# A nanobody against a RidA family protein

The target was a RidA family protein from Micrococcaceae, and the binder was a nanobody (VHH) of 119 residues. All structures and binding effects described here were computed rather than measured, and they may be mistaken.

Target sequence: MFSRIGEIVWTGGHLPRLPDGTIPESFADQARLVLEKIARTLETAGSGIDRLVKVNAYLSDLDDLPEFNDIYIRFLKGCRLPVRTSVEVTRFRDASKLEIEVIASSRA

Starting nanobody: EVQLLESGGGLVQPGGSLRLSCAASGRTSSFLSMAWFRQAPGKERELVSEIFLLGYTDYADSVKGRFTISRDNSKNTLYLQMNSLKPEDTAVYYCNALRFVGGRKGSYWGQGTLVTVSS

Predicted starting complex, target first:
């Protein structure tokens, strides 16, 4: 889900929930799924990961941050990196270990 | 680079079936996430179906139960089986591929294939 104001695309939080409602067990699979869903949302909005401006990452355990960083950098290889905030939150309403929302510019 | 070529569009009567194909060539990899979009005249492009890297599929509510997305990795080909077609399914259908590892540009689009559902 996204909102557009002018050339700015604002996404809601993306959780690692699969279409059947289940959540991958490992943090790595959850992180890859969330980033994949963001990329698809941006493409649907006429944007792309190459146009990211800001990334807000919410993790239930900052001990996962080094692994997230590794996955994140590989995901964005070849793109100009957006600014990012990553923080720990107490919990999510399910077995999610992260949630990500982003701001991007549209292509036109 | 990745090039995508859609095929299988055409004219079909309501209730009929079509199978769309999207052949990927060039610097392809097993890391592509793929999807079908469609755009009807005068309307915005919309996501029809996608297949995630983990192999899970998802569908727009309007096509659930009628359309099936699948992929043959040995042929680098994405399919969309469209059954019980309705006039509302009339659109140009586009294939999209997203590369998440090792790529310079992460999004690729085909040129589209026209599907017309008319009595």
């Amino acid at each position: 889900m996204f909102s557009r104001i002018g050339e700015i695309v604002w996404t809601g939080g993306h959780l690692p929930r699969l279409p059947d409602g289940t959540i991958p067990e490992s943090f790595a699979d959850q992180a890859r799924l969330v980033l994949e869903k963001i990329a698809r949302t941006l493409e649907t909005a006429g944007s792309g990961i190459d146009r990211l401006v800001k990334v807000n990452a919410y993790l239930s355990d900052l001990d996962d941050l080094p692994e997230f960083n590794d996955i994140y950098i590989r995901f964005l290889k070849g793109c100009r990196l957006p600014v990012r905030t990553s923080v720990e939150v107490t919990r999510f309403r399910d077995a999610s270990k992260l949630e990500i929302e982003v701001i991007a510019s549209s292509r036109a | 680079e990745v090039q995508l070529l859609e095929s299988g569009g055409g004219l079909v009567q309501p209730g009929g079936s079509l199978r769309l194909s999207c052949a990927a060539s060039g610097r392809t990899s097993s890391f592509l996430s793929m999807a079908w979009f469609r755009q009807a005249p005068g309307k915005e492009r919309e996501l029809v179906s996608e297949i995630f890297l983990l192999g899970y599929t998802d569908y727009a509510d309007s096509v659930k139960g009628r359309f099936t997305i699948s992929r043959d990795n040995s042929k680098n080909t994405l399919y969309l089986q469209m059954n019980s077609l309705k006039p509302e399914d009339t659109a140009v259908y586009y294939c999209n591929a997203l590369r998440f590892v090792g790529g310079r540009k992460g999004s690729y689009w085909g040129q589209g294939t026209l599907v017309t559902v008319s009595s």

Residues are numbered sequentially along each chain, not by an antibody scheme.

The starting design lay across a target helix bearing L33, E36, A39, R40, E43 and T44. Target R40 formed a salt bridge with nanobody E50 and hydrogen bonds with S33 and N96, while framework residues F37 and L47 rested against it. CDR2 reached from the helix to a target loop containing L18 and P19. From CDR3, L98 and F100 lay on the helix, and S107 hydrogen-bonded to target E43.

Each mutant was made from the current lead, the best design up to that point, and compared with it.

## S33R

S33, in the nanobody's CDR1, sat against target E36 and hydrogen-bonded to both E36 and R40. With arginine in its place, predicted affinity was much lower, and the starting design remained the lead.

The mutant could not be placed reliably on the target. Arginine might pair with E36 in principle, but it probably was too long for a site that serine occupied at close range, and it would have brought a positive charge next to R40.

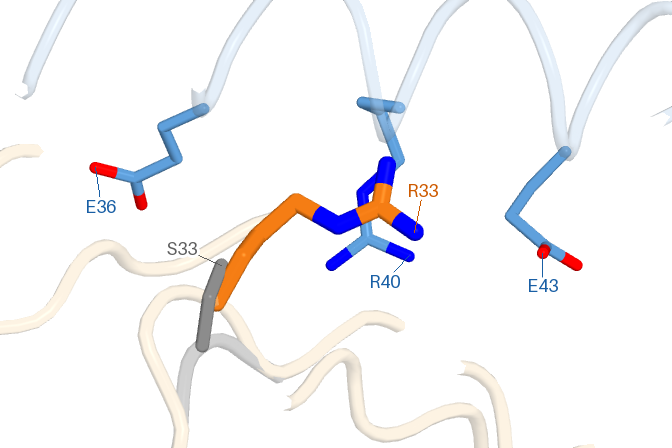
S33R laid onto the earlier design's pose near target E36, R40 and E43, with the old side chain in gray, the new one in orange and target residues in blue. Dashes in these pictures mark polar contacts in a single prediction; the text counts only contacts that most of the models share.

## M34W/Y56I

This mutant changed M34 in CDR1, which only grazed target R40, and Y56 in CDR2, which lay against L18 and P19 of the target loop. The predicted effect was positive, and the double mutant became the current lead.

W34 had as little contact with R40 as methionine had. I56 kept L18 and P19 and added D20, while nanobody F52 gained a contact with L18. A more compact side chain at 56 may have let CDR2 settle against the loop, but the mutations were not tested apart, so neither could be given the credit.

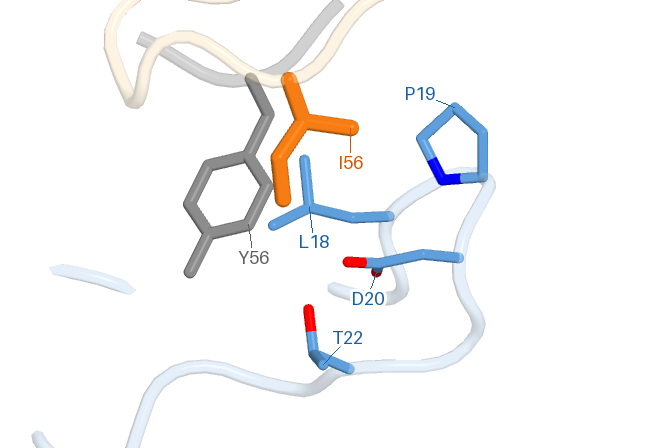
Y56I beside target L18, P19, D20 and T22.

## F52L

In the current lead, F52 of CDR2 spanned two parts of the target, touching L18 and P19 in the loop and L33, E36 and K37 in the helix. Replacing it with leucine was expected to hurt binding badly, and phenylalanine was retained.

No dependable binding arrangement emerged. Leucine is also hydrophobic, but it probably lacked the reach and broad, flat face needed to fill the space between loop and helix.

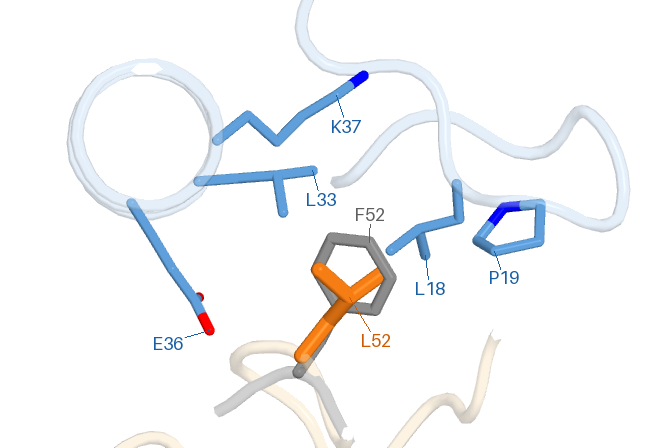
F52L among target L18, P19, L33, E36 and K37.

## L53F

The next CDR2 residue, L53, rested on target E36 and hydrogen-bonded to it through the backbone. Phenylalanine here lowered predicted affinity, so the lead was unchanged.

F53 preserved both interactions and also reached target R32 and L33. These contacts did not explain the loss. The ring may have been awkward to accommodate, and touching more of the target was no guarantee of a better fit.

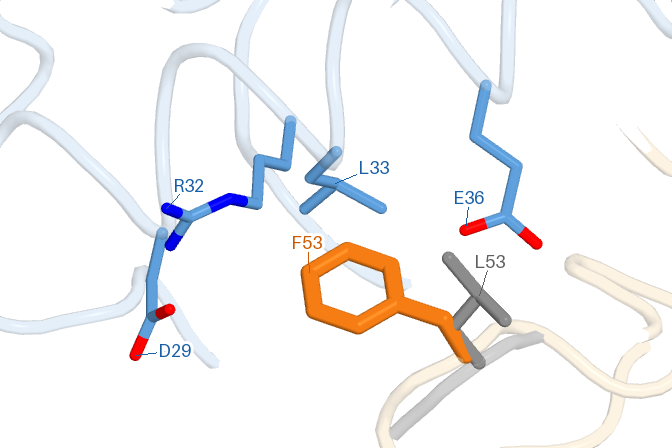
L53F near target D29, R32, L33 and E36.

## L98G

L98 in CDR3 covered target A39, R40 and E43 on the face of the helix. The mutation to glycine had a strongly negative predicted effect and was not kept.

The position of this mutant on the target was uncertain. Arginine and glutamate have nonpolar stems below their charged tips, and leucine could lie on these together with the methyl group of A39. Glycine likely left that patch uncovered and may also have loosened CDR3.

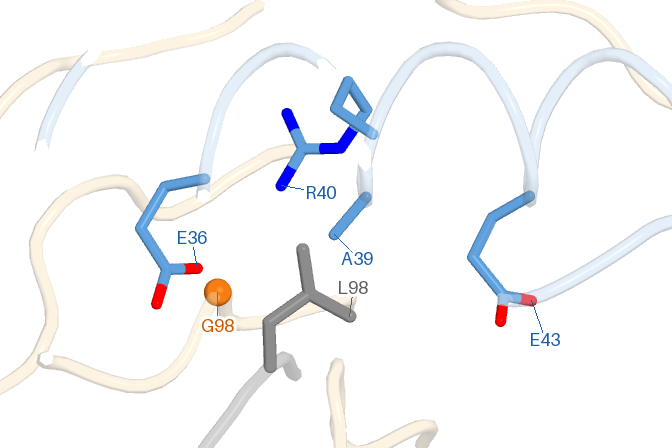
L98G facing target E36, A39, R40 and E43.

## S107Y

Farther along CDR3, S107 made a hydrogen bond to target E43. Predicted affinity fell sharply when it became tyrosine, and the current lead stood.

The complex was not modelled with any certainty. Tyrosine retains a hydroxyl group but holds it much farther from the backbone, so it probably could not reproduce the serine's bond without crowding the helix.

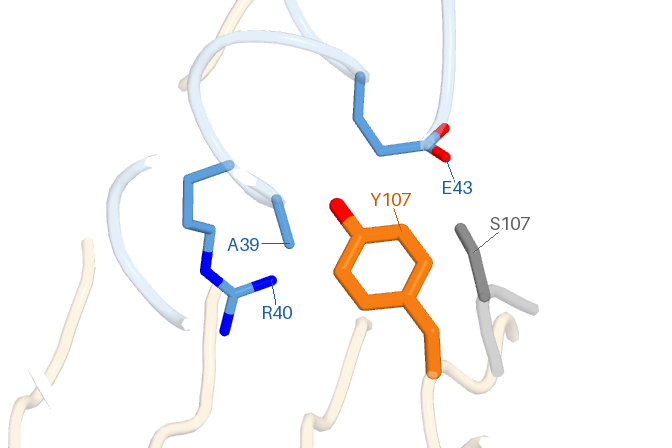
S107Y near target A39, R40 and E43.

## S107G

The same serine, with its hydrogen bond to target E43, was next changed to glycine. This too was expected to hurt binding severely, and S107 stayed.

Again no trustworthy placement was found. Glycine could not have crowded anything, so bulk alone did not account for both results. Together they suggested that the site favored a hydroxyl on a short side chain, although glycine's flexibility may have contributed.

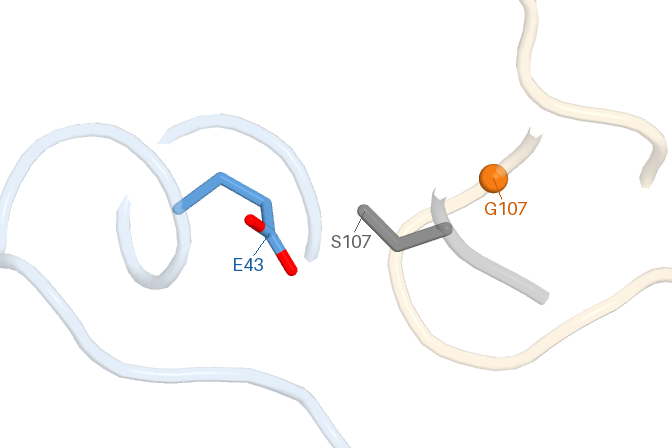
S107G beside target E43.

## W34D/F52K

Two aromatic nanobody residues were exchanged for charged ones: W34, in marginal contact with target R40, and F52, which touched L18, P19, L33, E36 and K37. The predicted effect was large and negative, and neither mutation was carried forward.

The mutant had no well-defined position on the target. Lysine would have put a charge in a largely nonpolar site close to K37. Residue 34 usually points into a nanobody's core, where aspartate would be poorly tolerated. Either mutation could have been responsible.

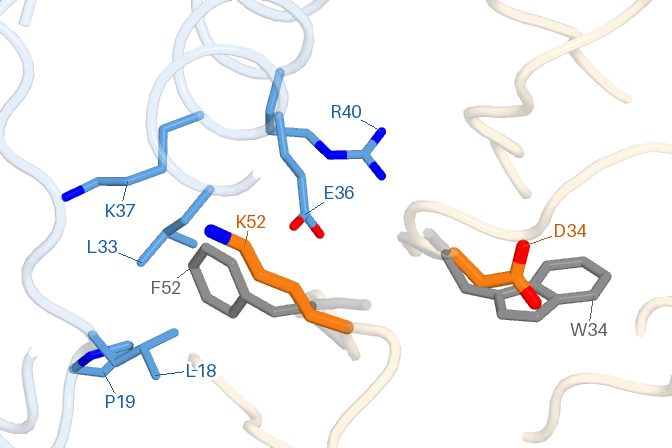
W34D/F52K laid onto the earlier design's pose, with target L18, P19, L33, E36, K37 and R40.

## N96Q

N96, at the base of CDR3, hydrogen-bonded to target R40. Lengthening it to glutamine gave far lower predicted affinity, and asparagine was kept.

No reliable complex was obtained. Both residues carry an amide, so the likely difficulty was geometric: with R40 closely surrounded by nanobody side chains, an extra methylene could have displaced the amide or its neighbors.

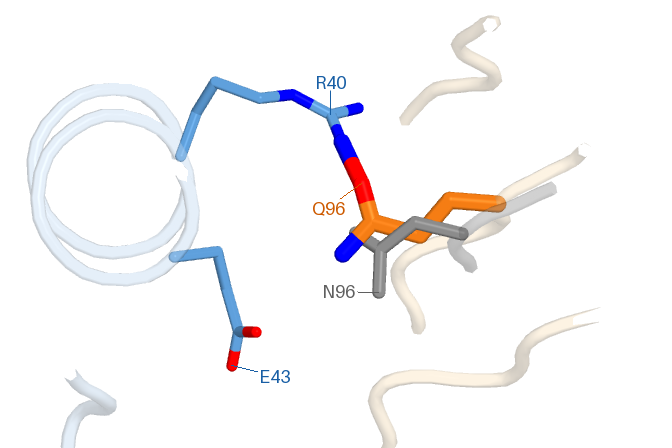
N96Q near target R40 and E43.

## N96K

Lysine was then tried in place of N96, the hydrogen-bond partner of target R40. Its predicted effect was strongly negative, leaving the lead as it was.

How this mutant would sit remained unclear. Lysine shares glutamine's extra length, cannot accept a hydrogen bond from arginine through its charged tip, and would repel R40. Both substitutions were consistent with a preference for a short acceptor here.

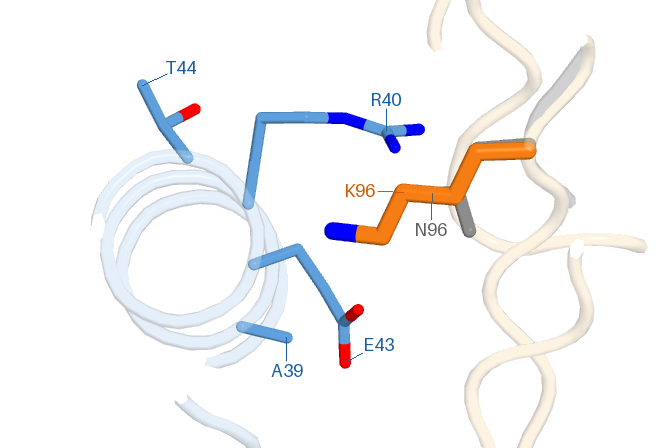
N96K laid onto the earlier design's pose, with target A39, R40, E43 and T44.

## I56V

I56 in CDR2 lay against target L18, P19 and D20. Shortening it to valine raised predicted affinity, and this mutant, still carrying W34, became the current lead.

V56 touched the same loop residues, so the contacts offered no direct explanation. A small branched side chain may simply have fitted the loop more comfortably, which would also agree with the earlier result for the mutant that replaced tyrosine.

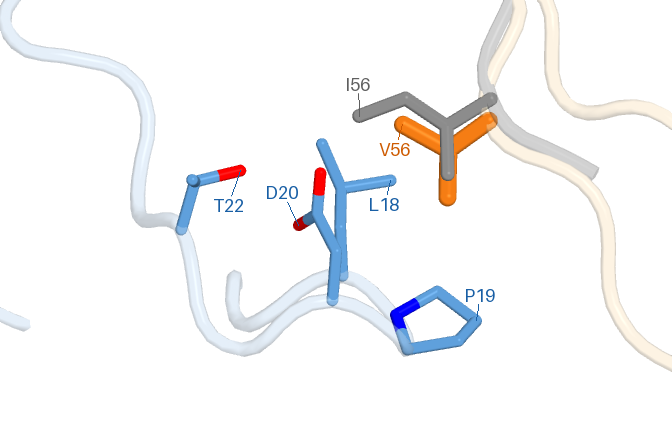
I56V beside target L18, P19, D20 and T22.

## D58Y

Nearby in CDR2, D58 touched target P19. Tyrosine at this position was expected to hurt binding and was not adopted.

Y58 likewise touched only P19. Aromatic rings often stack well on proline, but this one found no additional partner, and the contacts left the cause of the decline unresolved.

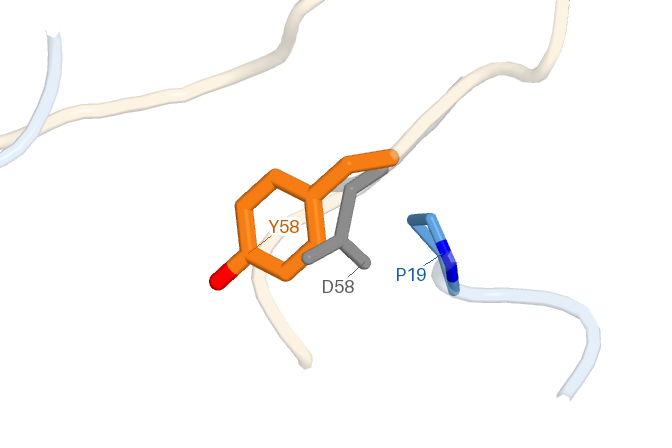
D58Y beside target P19.

## K105Y

K105 in CDR3 had no persistent contact with the target. Predicted affinity was higher with tyrosine, and the mutation joined W34 and V56 in the current lead.

Y105 hydrogen-bonded to target E43 and lay against the loop residues I49 and C79, while its backbone formed a hydrogen bond with the backbone of K77. The gain probably came from extending the interface with a side chain suited to a mixed surface, offering a ring to the nonpolar residues and a hydroxyl to the glutamate.

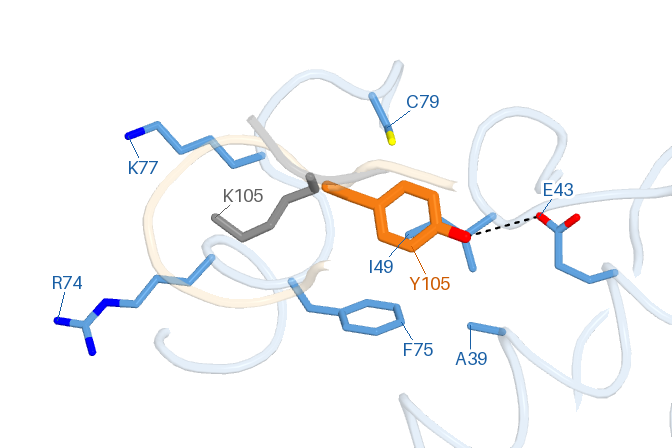
K105Y among target A39, E43, I49, R74, F75, K77 and C79.

## F52Y/Y105F

This mutant added a hydroxyl to nanobody F52, which sat among target L18, P19, L33, E36 and K37. It also removed the hydroxyl from Y105, which engaged E43, I49, K77 and C79. Predicted affinity was far lower, and the lead kept F52 and Y105.

Y52 retained L18, P19 and L33 but lost E36 and K37. F105 touched A39, I49 and F75, giving up C79 and the hydrogen bonds to E43 and K77. Elsewhere, target E36 lost its backbone bond from L53 and its contact with F100, and it came close to the like-charged nanobody E50. The interface appeared to have shifted around E36, though the blame could not be divided between the mutations.

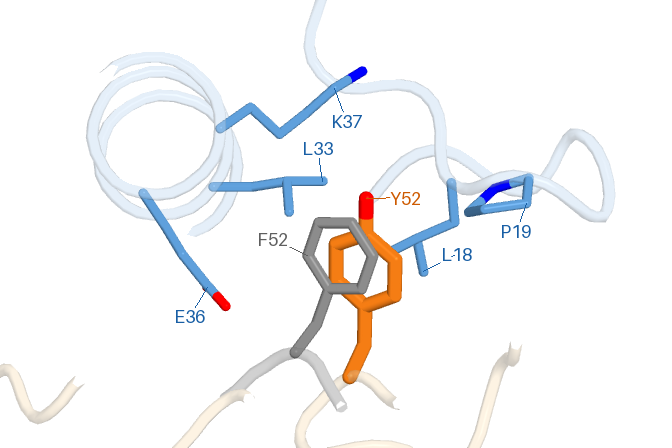
F52Y among target L18, P19, L33, E36 and K37.

## L98Y/F100Y

Tyrosine replaced both L98, which covered target A39, R40 and E43, and its CDR3 neighbor F100, which touched E36, A39 and F75. The pair was expected to hurt binding greatly and was discarded.

The modelled placement was unreliable. Extra bulk and polarity may have been unwelcome over the nonpolar patch around A39. If position 98 contributed, this result and the glycine mutant would point to a medium-sized hydrophobic residue there, but neither tyrosine was tested alone.

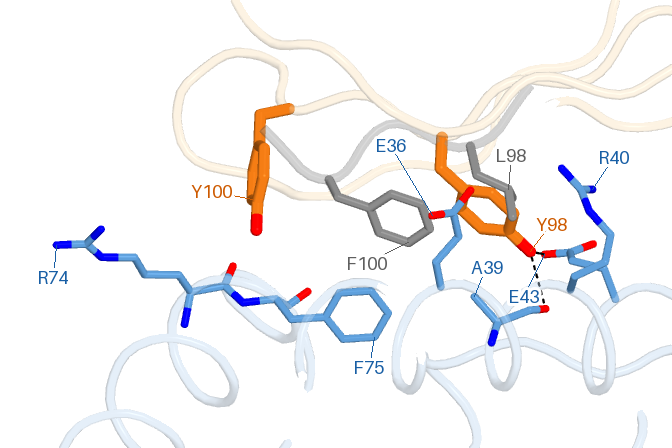
L98Y/F100Y near target E36, A39, R40, E43, R74 and F75.

## A35N

A35, at the end of CDR1, lay against target R40 in the current lead. Asparagine had a large negative predicted effect, so alanine remained.

This mutant also lacked a convincing placement. Although asparagine can hydrogen-bond to arginine, the small alanine probably provided the room that R40 needed to reach its other partners.

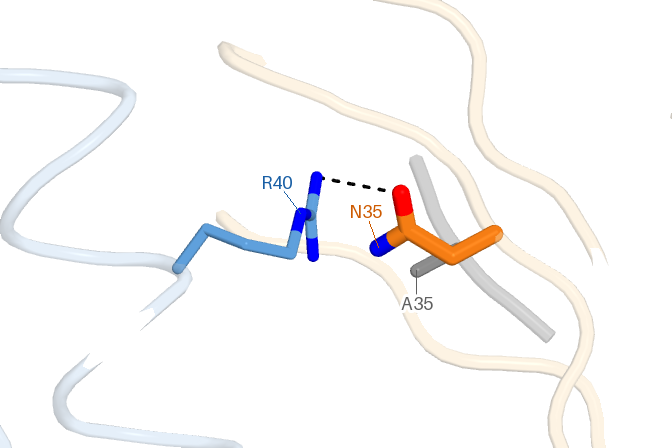
A35N beside target R40.

## The resulting design

The best design overall was M34W/Y56V/K105Y, whose predicted affinity was much higher than that of the starting nanobody.

Final nanobody: EVQLLESGGGLVQPGGSLRLSCAASGRTSSFLSWAWFRQAPGKERELVSEIFLLGVTDYADSVKGRFTISRDNSKNTLYLQMNSLKPEDTAVYYCNALRFVGGRYGSYWGQGTLVTVSS

Its interface was modelled with confidence. Target R40 was held by the side chains of nanobody S33, E50 and N96 and by the backbones of S33 and W34. Target E43 received hydrogen bonds from Y105, S107 and framework W109. At the edges, nanobody E44 formed a salt bridge with target R4, and R104 hydrogen-bonded to the backbone of target G78.

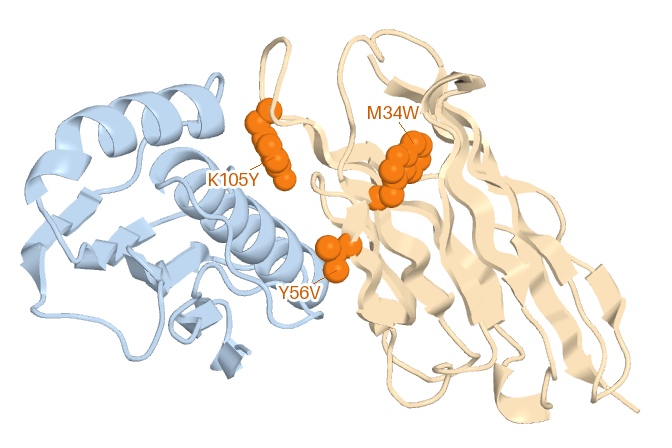
The whole final complex, with the target in pale blue, the nanobody in pale orange and the side chains that differ from the start as orange spheres.

## What the target favored

The predictions favored a close fit around E36, R40 and E43 of the target helix. Around R40, this meant short polar side chains at nanobody positions 33 and 96 and a small alanine at 35, alongside the salt bridge from E50, which was never varied. At E43, they favored serine at 107 and tyrosine at 105, whose ring also reached I49 and C79.

For nonpolar contacts, the preferred residues were phenylalanine at 52 between helix and loop, leucine at 53 and 98 on the helix, and a compact valine at 56 against L18, P19 and D20. F100 and W34 belonged to the best design, but their individual contributions were not isolated.

The predictions argued against longer or positively charged side chains near R40, against trimming F52, L98 or S107, and against aromatic rings at 53, 58 or 107. Where an added ring alone improved predicted affinity, it replaced a residue that had no steady contact and met a surface matching both its polar and its nonpolar parts.